# Side-chain swaps in a minibinder against PrtN

The target was the pyocin activator protein PrtN, or possibly one domain of it.

Target sequence: MKQPTDLPSTAFMLAMRYQSQHIPLADVIKQYMPHLTYDYAHRRATEQSLPFPVFRSDPNSKKSAYLVRVSDLALWLDSVAEQAARDWKNVNE

The starting binder, 90 residues long: GLRTLKKILKKNLQLRAKLIEIMGTLAAAGNYYQYLYKYGDDDDISDEDRRRYKRIVDIIVKINYKLERIQSKINQALAIVRAAIAAAQA

Computed backbone of the complex, before any changes:
């Protein structure tokens, strides 16, 4: 069982960093998935095949940007970090 | 045994890291050509150049789909070896 920490949650820190509960997909890709081109990431967004849900600010407009909820991004980042920690232990211990 | 499983884990993690590096190189190139054909100065870039750059981006996107299939196979191997390690440690 994971013990509580004194540090704020990932979602809180992301919301503070971006001053929003929603982040444009392009910024998420630039910061956290720079191995994807923007065109490829956009195609993944239309298929809902990114590792986190995405949505358009206006679902009726193909011109509206895709957005990512901070809480969904935080869950993904925390999940990746937890798996990396397990892999690290298996490789080094 | 467990030692062999941990070696397989390490090798697959290294393979995934190399794949991600290749994808990052392609992404940098794809974003560069996308910027040029969308926002490049008409004085510097002909209509023919814009079409050529768009074709390059389209090819990179097709390569990304192929690399994603490879990444999926690596992730499947990681999932199998991780489960086997967990079972051996239970």
């Amino acid at each position: 069982m994971k013990q509580p920490t004194d540090l704020p949650s990932t979602a809180f820190m992301l919301a503070m960093r971006y001053q929003s509960q929603h982040i444009p997909l392009a910024d998420v890709i630039k910061q956290y998935m720079p191995h994807l081109t923007y065109d490829y990431a956009h195609r993944r967004a239309t298929e809902q095949s990114l590792p986190f849900p995405v949505f358009r600010s206006d679902p009726n407009s193909k011109k509206s940007a895709y957005l990512v909820r901070v809480s969904d991004l935080a869950l993904w980042l925390d999940s990746v970090a937890e798996q990396a920690a397990r892999d690290w232990k298996n490789v080094n211990e | 045994g467990l030692r062999t499983l941990k070696k397989i884990l390490k090798k697959n993690l290294q393979l995934r890291a190399k794949l991600i590096e290749i994808m990052g190189t392609l992404a940098a190139a794809g974003n560069y050509y996308q910027y040029l054909y969308k926002y490049g100065d008409d004085d510097d870039i002909s209509d023919e150049d814009r079409r050529r750059y768009k074709r390059i981006v389209d090819i990179i996107v097709k390569i990304n789909y192929k690399l994603e299939r490879i990444q999926s196979k690596i992730n499947q191997a990681l999932a199998i070896v991780r489960a086997a390690i967990a079972a051996a440690q239970a």

The site had two patches. One comprised the target loop P34 to T37 and the helical residues that followed, including Y38, D39, Y40 and R44. The other lay near the target's C-terminus, around Q83, D87, N90 and V91. Helices 1 and 2 of the binder each reached both patches.

All structures and effects on binding were computed with a model, not measured. Each step was made on the best design so far, called the parent, and compared with it. Below, residues belong to the binder unless identified as the target's.

## Step 1: G24T and Q71L

Together, these swaps improved predicted binding. On helix 1, G24 had only grazed target P34 and H35, whereas threonine rested against both. On helix 2, Q71 had lacked a stable partner, and leucine just reached target H35. A few contacts elsewhere disappeared, including a hydrogen bond from N64 to target T37. Filling space beside the loop may have helped, but neither swap was tested alone. The variant became the parent.

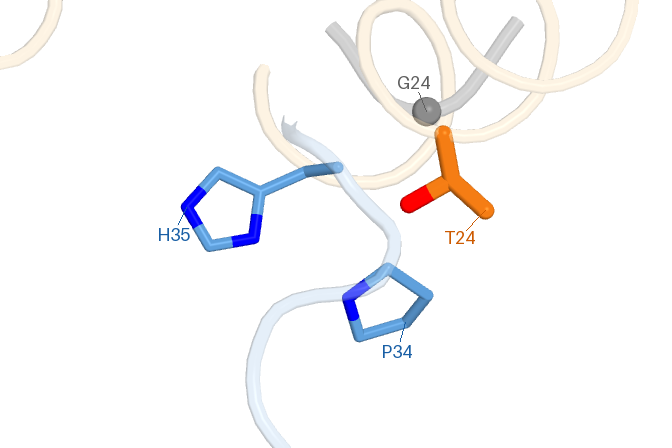
G24T beside target P34 and H35, with the old side chain in gray, the new one in orange and target residues in blue. Each close-up shows one of several predicted models, with close polar atoms joined by dashes; the discussion ignores those that don't recur across predictions.

## Step 2: T24I

Computed binding stayed about level. Isoleucine lay against target P34 and H35 as threonine had, although I20 lost touch with target H35. The threonine hydroxyl therefore seemed dispensable, and the extra hydrocarbon brought no evident advantage. The parent kept T24.

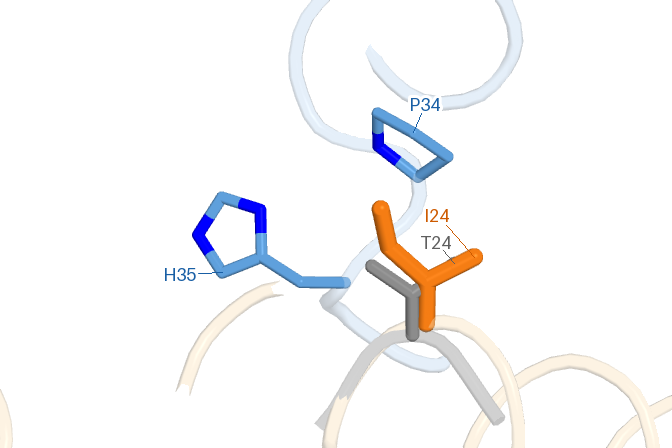
T24I with target P34 and H35.

## Step 3: L9H

Predicted binding was reduced. L9, on helix 1, had nestled against target D87 and V91. Histidine hydrogen-bonded to target D87 but gave up that packing, and several other contacts rearranged. A polar bond was apparently a poor exchange for covering a nonpolar valine, so L9 stayed.

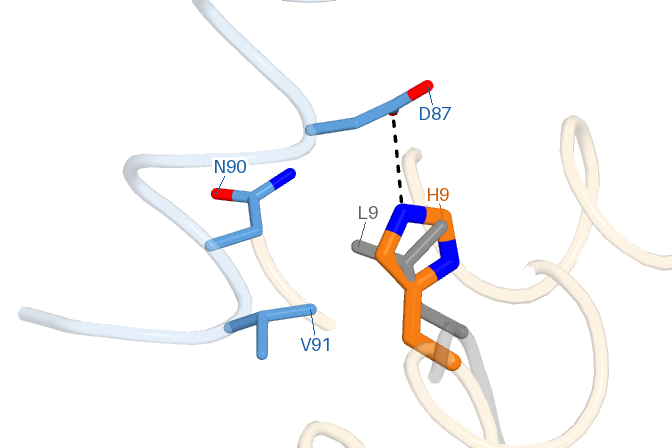
L9H with target D87, N90 and V91.

## Step 4: N12L

This swap left predicted binding essentially unchanged. Neither asparagine nor leucine made a lasting contact with the target from this helix 1 position. The added hydrophobic surface probably had nothing to cover, and the swap was not kept.

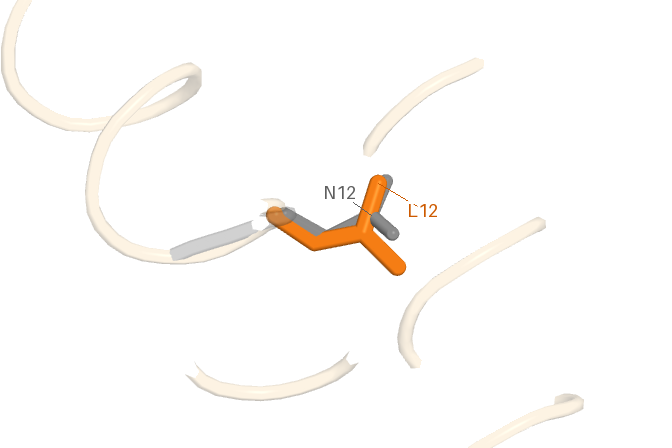
N12L, with no target residue near enough to be drawn.

## Step 5: L71F

Computed binding hardly moved. Like leucine, the larger aromatic ring only brushed target H35. Elsewhere, I20 lost its contact with target H35 and E68 its salt bridge to target R44, at no evident cost. L71 remained in the parent.

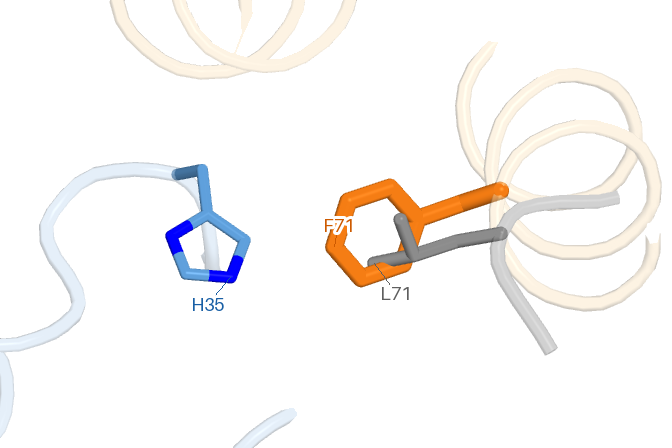
L71F with target H35.

## Step 6: Q34Y

Predicted binding fell sharply. Q34, on helix 1, had sat at the edge of contact with target D39. Tyrosine instead met target F12, and the binder shifted its position. A27 came away from target L36, and N31 lost its hydrogen bond to the backbone of target Y38. The bulky ring may have been incompatible with the parent's fit along the loop. Q34 was retained.

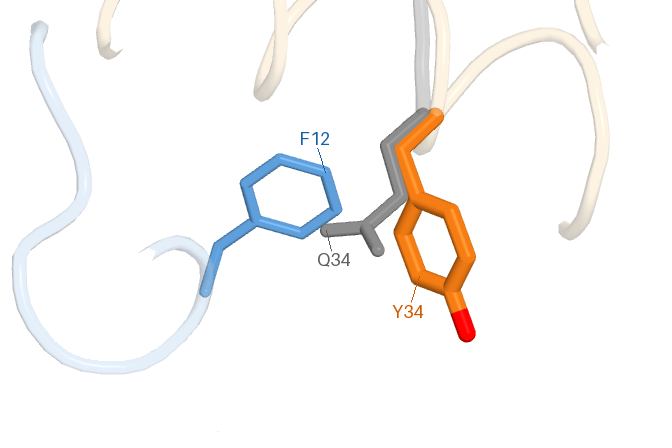
Q34Y with target F12, the old binder laid onto the new pose.

## Step 7: T24V and Y65R

The pair made little difference to computed binding. Valine, similar in shape to threonine, preserved the contacts with target P34 and H35. On helix 2, arginine leaned on target Y40 as Y65 had, but brought a positive charge close to target R43. The swaps may each have been neutral or may have offset one another. Neither was carried forward.

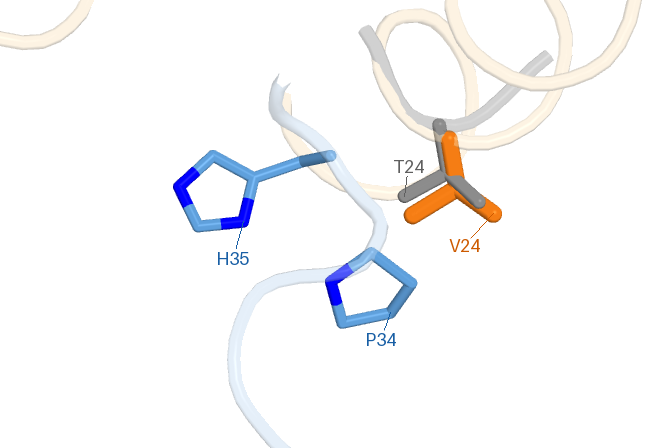
T24V with target P34 and H35.

## Step 8: L9N and T24Y

Predicted binding was greatly reduced. In the parent, L9 had touched target D87 and V91, and T24 target P34 and H35. The variant could not be placed reliably, so its contacts were unknown. Asparagine may have removed useful nonpolar packing, and tyrosine may have crowded the loop, but their effects could not be separated. The parent stood.

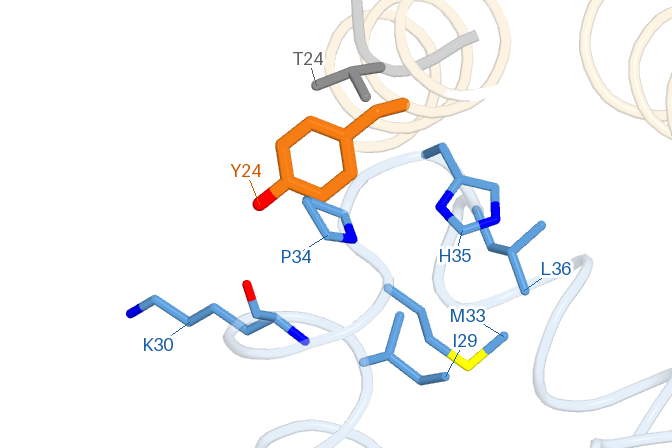
T24Y laid onto the parent's pose, with target I29, K30, M33, P34, H35 and L36.

## Step 9: V57H

Computed binding went up. In the parent, V57 on helix 2 had no persistent target contact, while the longer histidine reached target D39 and packed against it. Further along the helix, V61 and N64 settled against target T37, and N64 gained a hydrogen bond to the backbone of target H35. I20 and T24 both lost contact with target H35. A polar ring plausibly suited the acidic neighbor and helped seat helix 2 along the loop. This variant became the parent.

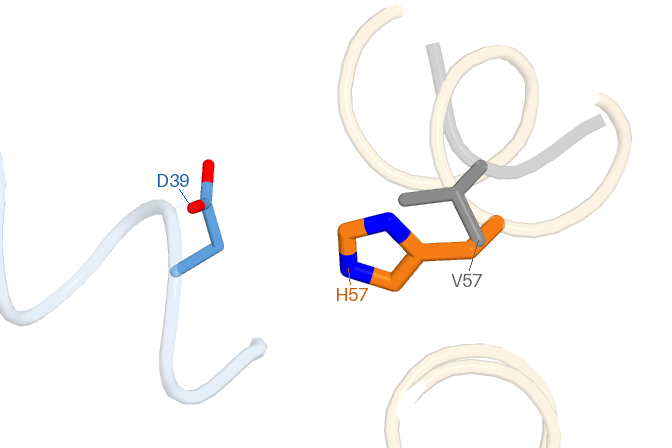
V57H with target D39.

## Step 10: M23H and Q34E

A large drop in predicted binding followed. Histidine at position 23 of helix 1 still touched target H35, as methionine had. Q34 had skimmed target Y38 and D39, and glutamate now put a negative charge beside that aspartate. T24 also parted from target P34, and A27 from target L36 and T37. Charge repulsion was a plausible cause, though losing methionine may have contributed. Both swaps were discarded.

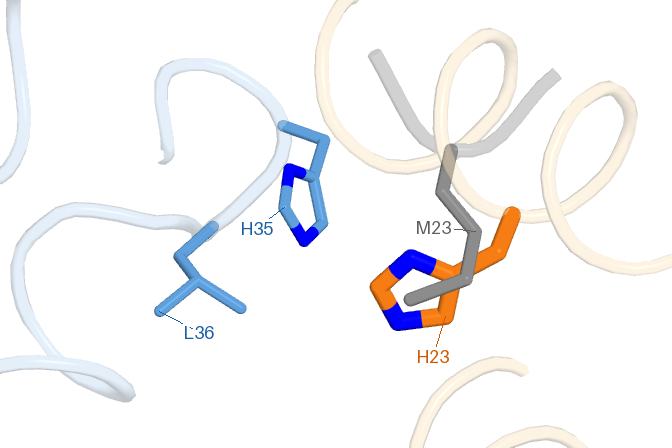
M23H with target H35 and L36.

## Step 11: K6S and L9R

Computed binding went down steeply. On helix 1, K6 had rested on target N90, and L9 on target D87, N90 and V91. No trustworthy arrangement emerged for the variant. Serine has much less reach than lysine, and arginine puts a charge in place of a nonpolar group, so either could have disturbed this patch. The parent kept K6 and L9.

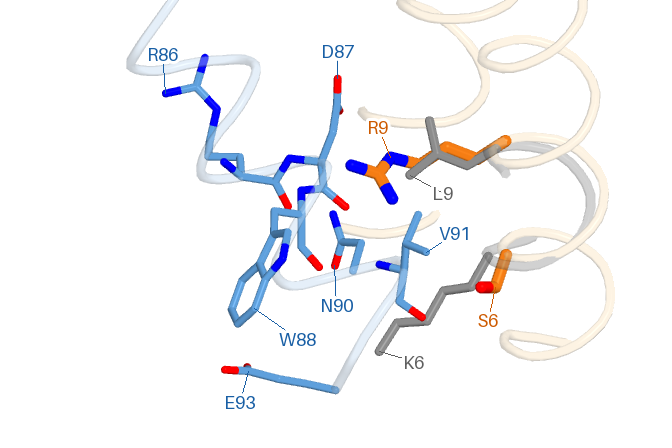
L9R and K6S laid onto the parent's pose, with target R86, D87, W88, N90, V91 and E93.

## Step 12: R82L

This single swap greatly reduced predicted binding. R82, on helix 2, had lain against target Q83 and formed a salt bridge with target D87. With leucine, the binder's placement became uncertain. A shorter, uncharged side chain cannot make that bridge, which suggested that arginine's charge and reach helped anchor the complex. R82 stayed.

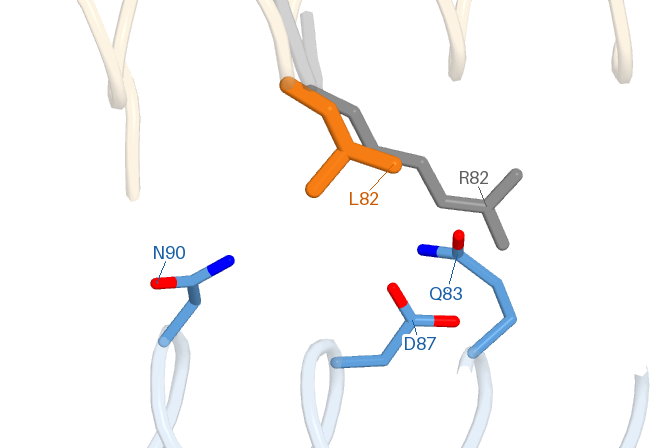
R82L with target Q83, D87 and N90.

## Step 13: N31D

Predicted binding declined. N31, on helix 1, had packed against target Y38 and hydrogen-bonded to its backbone. Aspartate lost both interactions and touched target T37 instead. It resembles asparagine in shape, but is charged and lacks the amide's hydrogen-bond donor, which may explain the loss. A new hydrogen bond from Q34 to target D39 did not compensate, and N31 was retained.

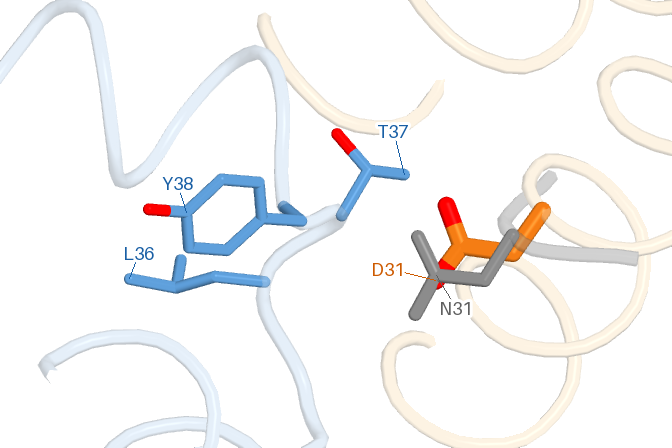
N31D with target L36, T37 and Y38.

## Step 14: M23I

Computed binding went down. Isoleucine still met target H35, and T24 regained contact with that residue. However, A27 left target L36, V61 left target T37, and N64 lost its hydrogen bond to the backbone of target H35. Branching close to the backbone may have made isoleucine fit the loop less well than flexible methionine. The swap was dropped.

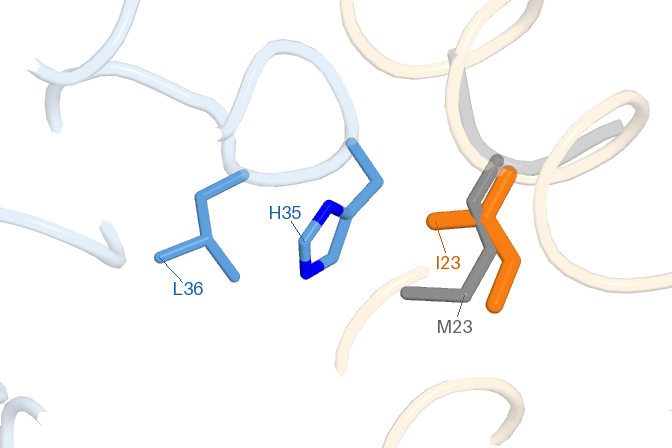
M23I with target H35 and L36.

## Step 15: T24R and V61D

Predicted binding was about the same as the parent's. Arginine touched target P34 and H35, where threonine had touched only the proline. V61 had packed against target T37 and D39, whereas aspartate hydrogen-bonded to target T37 and the backbone of target Y40, and formed a salt bridge with target R43. These richer contacts did not explain the flat outcome, though the cost of stripping water from charged groups may have offset them. Neither swap was kept.

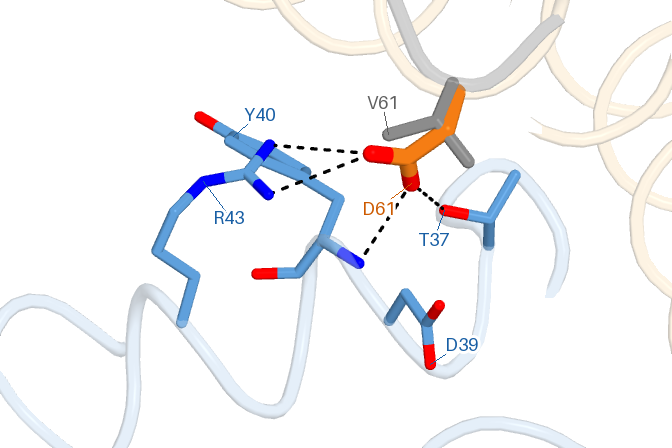
V61D with target T37, D39, Y40 and R43.

## Step 16: R82L and Q89Y

Computed binding dropped far below that of the parent, and no reliable complex was obtained. The swaps removed the arginine that paired with target D87 and the glutamine, at the end of helix 2, that hydrogen-bonded to target N90. R82L had been very damaging alone, so the result showed only that Q89Y did not rescue it. The parent was retained.

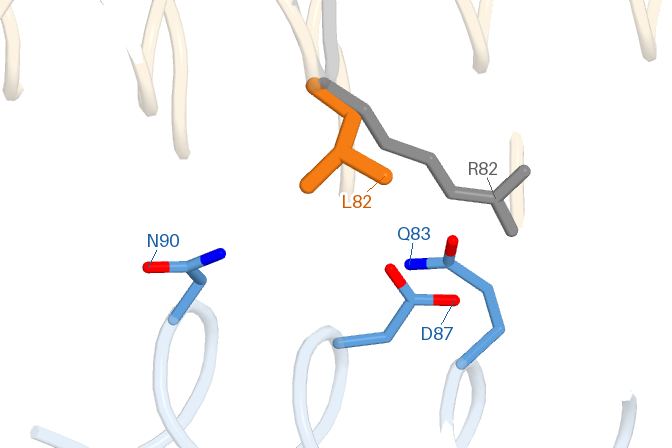
R82L laid onto the parent's pose, with target Q83, D87 and N90.

## Step 17: E68D

Predicted binding was improved. Aspartate did what glutamate had done from this helix 2 position: it packed against target Y40, hydrogen-bonded to it and formed a salt bridge with target R44. The difference appeared one turn away, where N64 gained contact with target L36 and a hydrogen bond to target T37. Being one methylene shorter, the acid may have let the helix sit more snugly while keeping its partners. The variant became the parent.

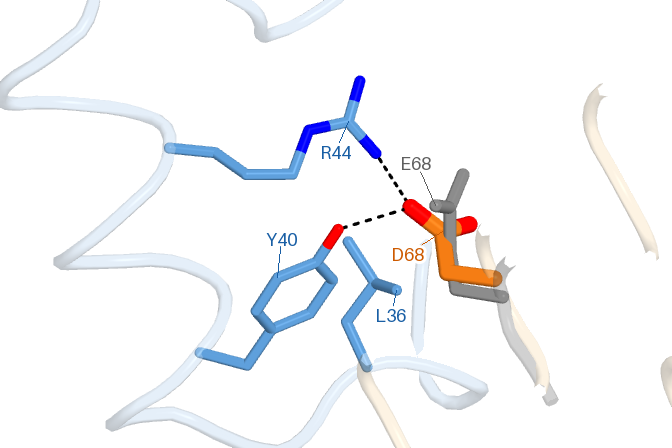
E68D with target L36, Y40 and R44.

## Step 18: L9R and Q34N

With these swaps, computed binding was much reduced. Arginine only grazed target D87, N90 and V91, against which leucine had packed. Its helix 1 neighbors also came away: K6 from target N90, K10 from target V91 and L13 from target D87. Asparagine at position 34 kept a marginal contact with target D39, though not with target Y38. The losses clustered around position 9, in keeping with a preference for leucine there, but a contribution from Q34N could not be excluded. Neither swap was kept.

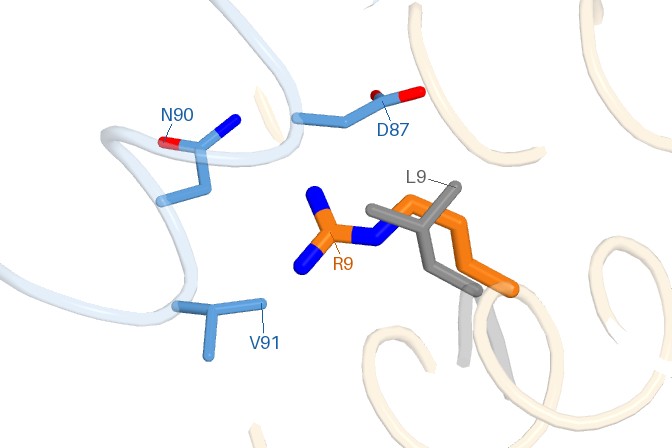
L9R with target D87, N90 and V91.

## The resulting design

The best design overall was that of step 17, carrying G24T, V57H, E68D and Q71L. Its predicted binding was far better than that of the start, and its interface was modelled with confidence.

Final sequence: GLRTLKKILKKNLQLRAKLIEIMTTLAAAGNYYQYLYKYGDDDDISDEDRRRYKRIHDIIVKINYKLDRILSKINQALAIVRAAIAAAQA

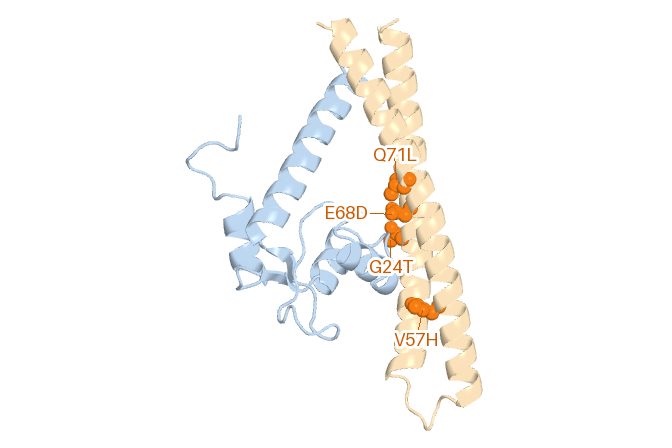
The whole final complex, with the target in pale blue, the binder in pale orange and the side chains that differ from the start as orange spheres.

## What PrtN wanted from a binder

At the C-terminal patch, the predictions favored a nonpolar leucine at position 9 against target D87, N90 and V91, flanked by K6, K10 and L13. They also favored arginine at position 82, paired with target D87. Every variant with a polar or charged residue at 9, or leucine at 82, fared worse.

Along the target loop, they favored flexible methionine at 23 against target H35, and neutral asparagine at 31 to bond with the backbone of target Y38. Contact between A27 and target L36 was lost in several poorer variants. Position 24 was more permissive, as variants with threonine, isoleucine, valine or arginine performed similarly. Position 34 was best left as glutamine: tyrosine was harmful alone, while glutamate and asparagine appeared only in unfavorable pairs.

On helix 2, the predictions favored histidine at 57 against target D39, and the shorter acid at 68 beside target Y40 and R44. Both swaps came with added contacts between N64 and the target loop. Extra hydrophobic bulk at positions 12 and 71, which had little or no target surface to cover, brought no computed gain when tested alone.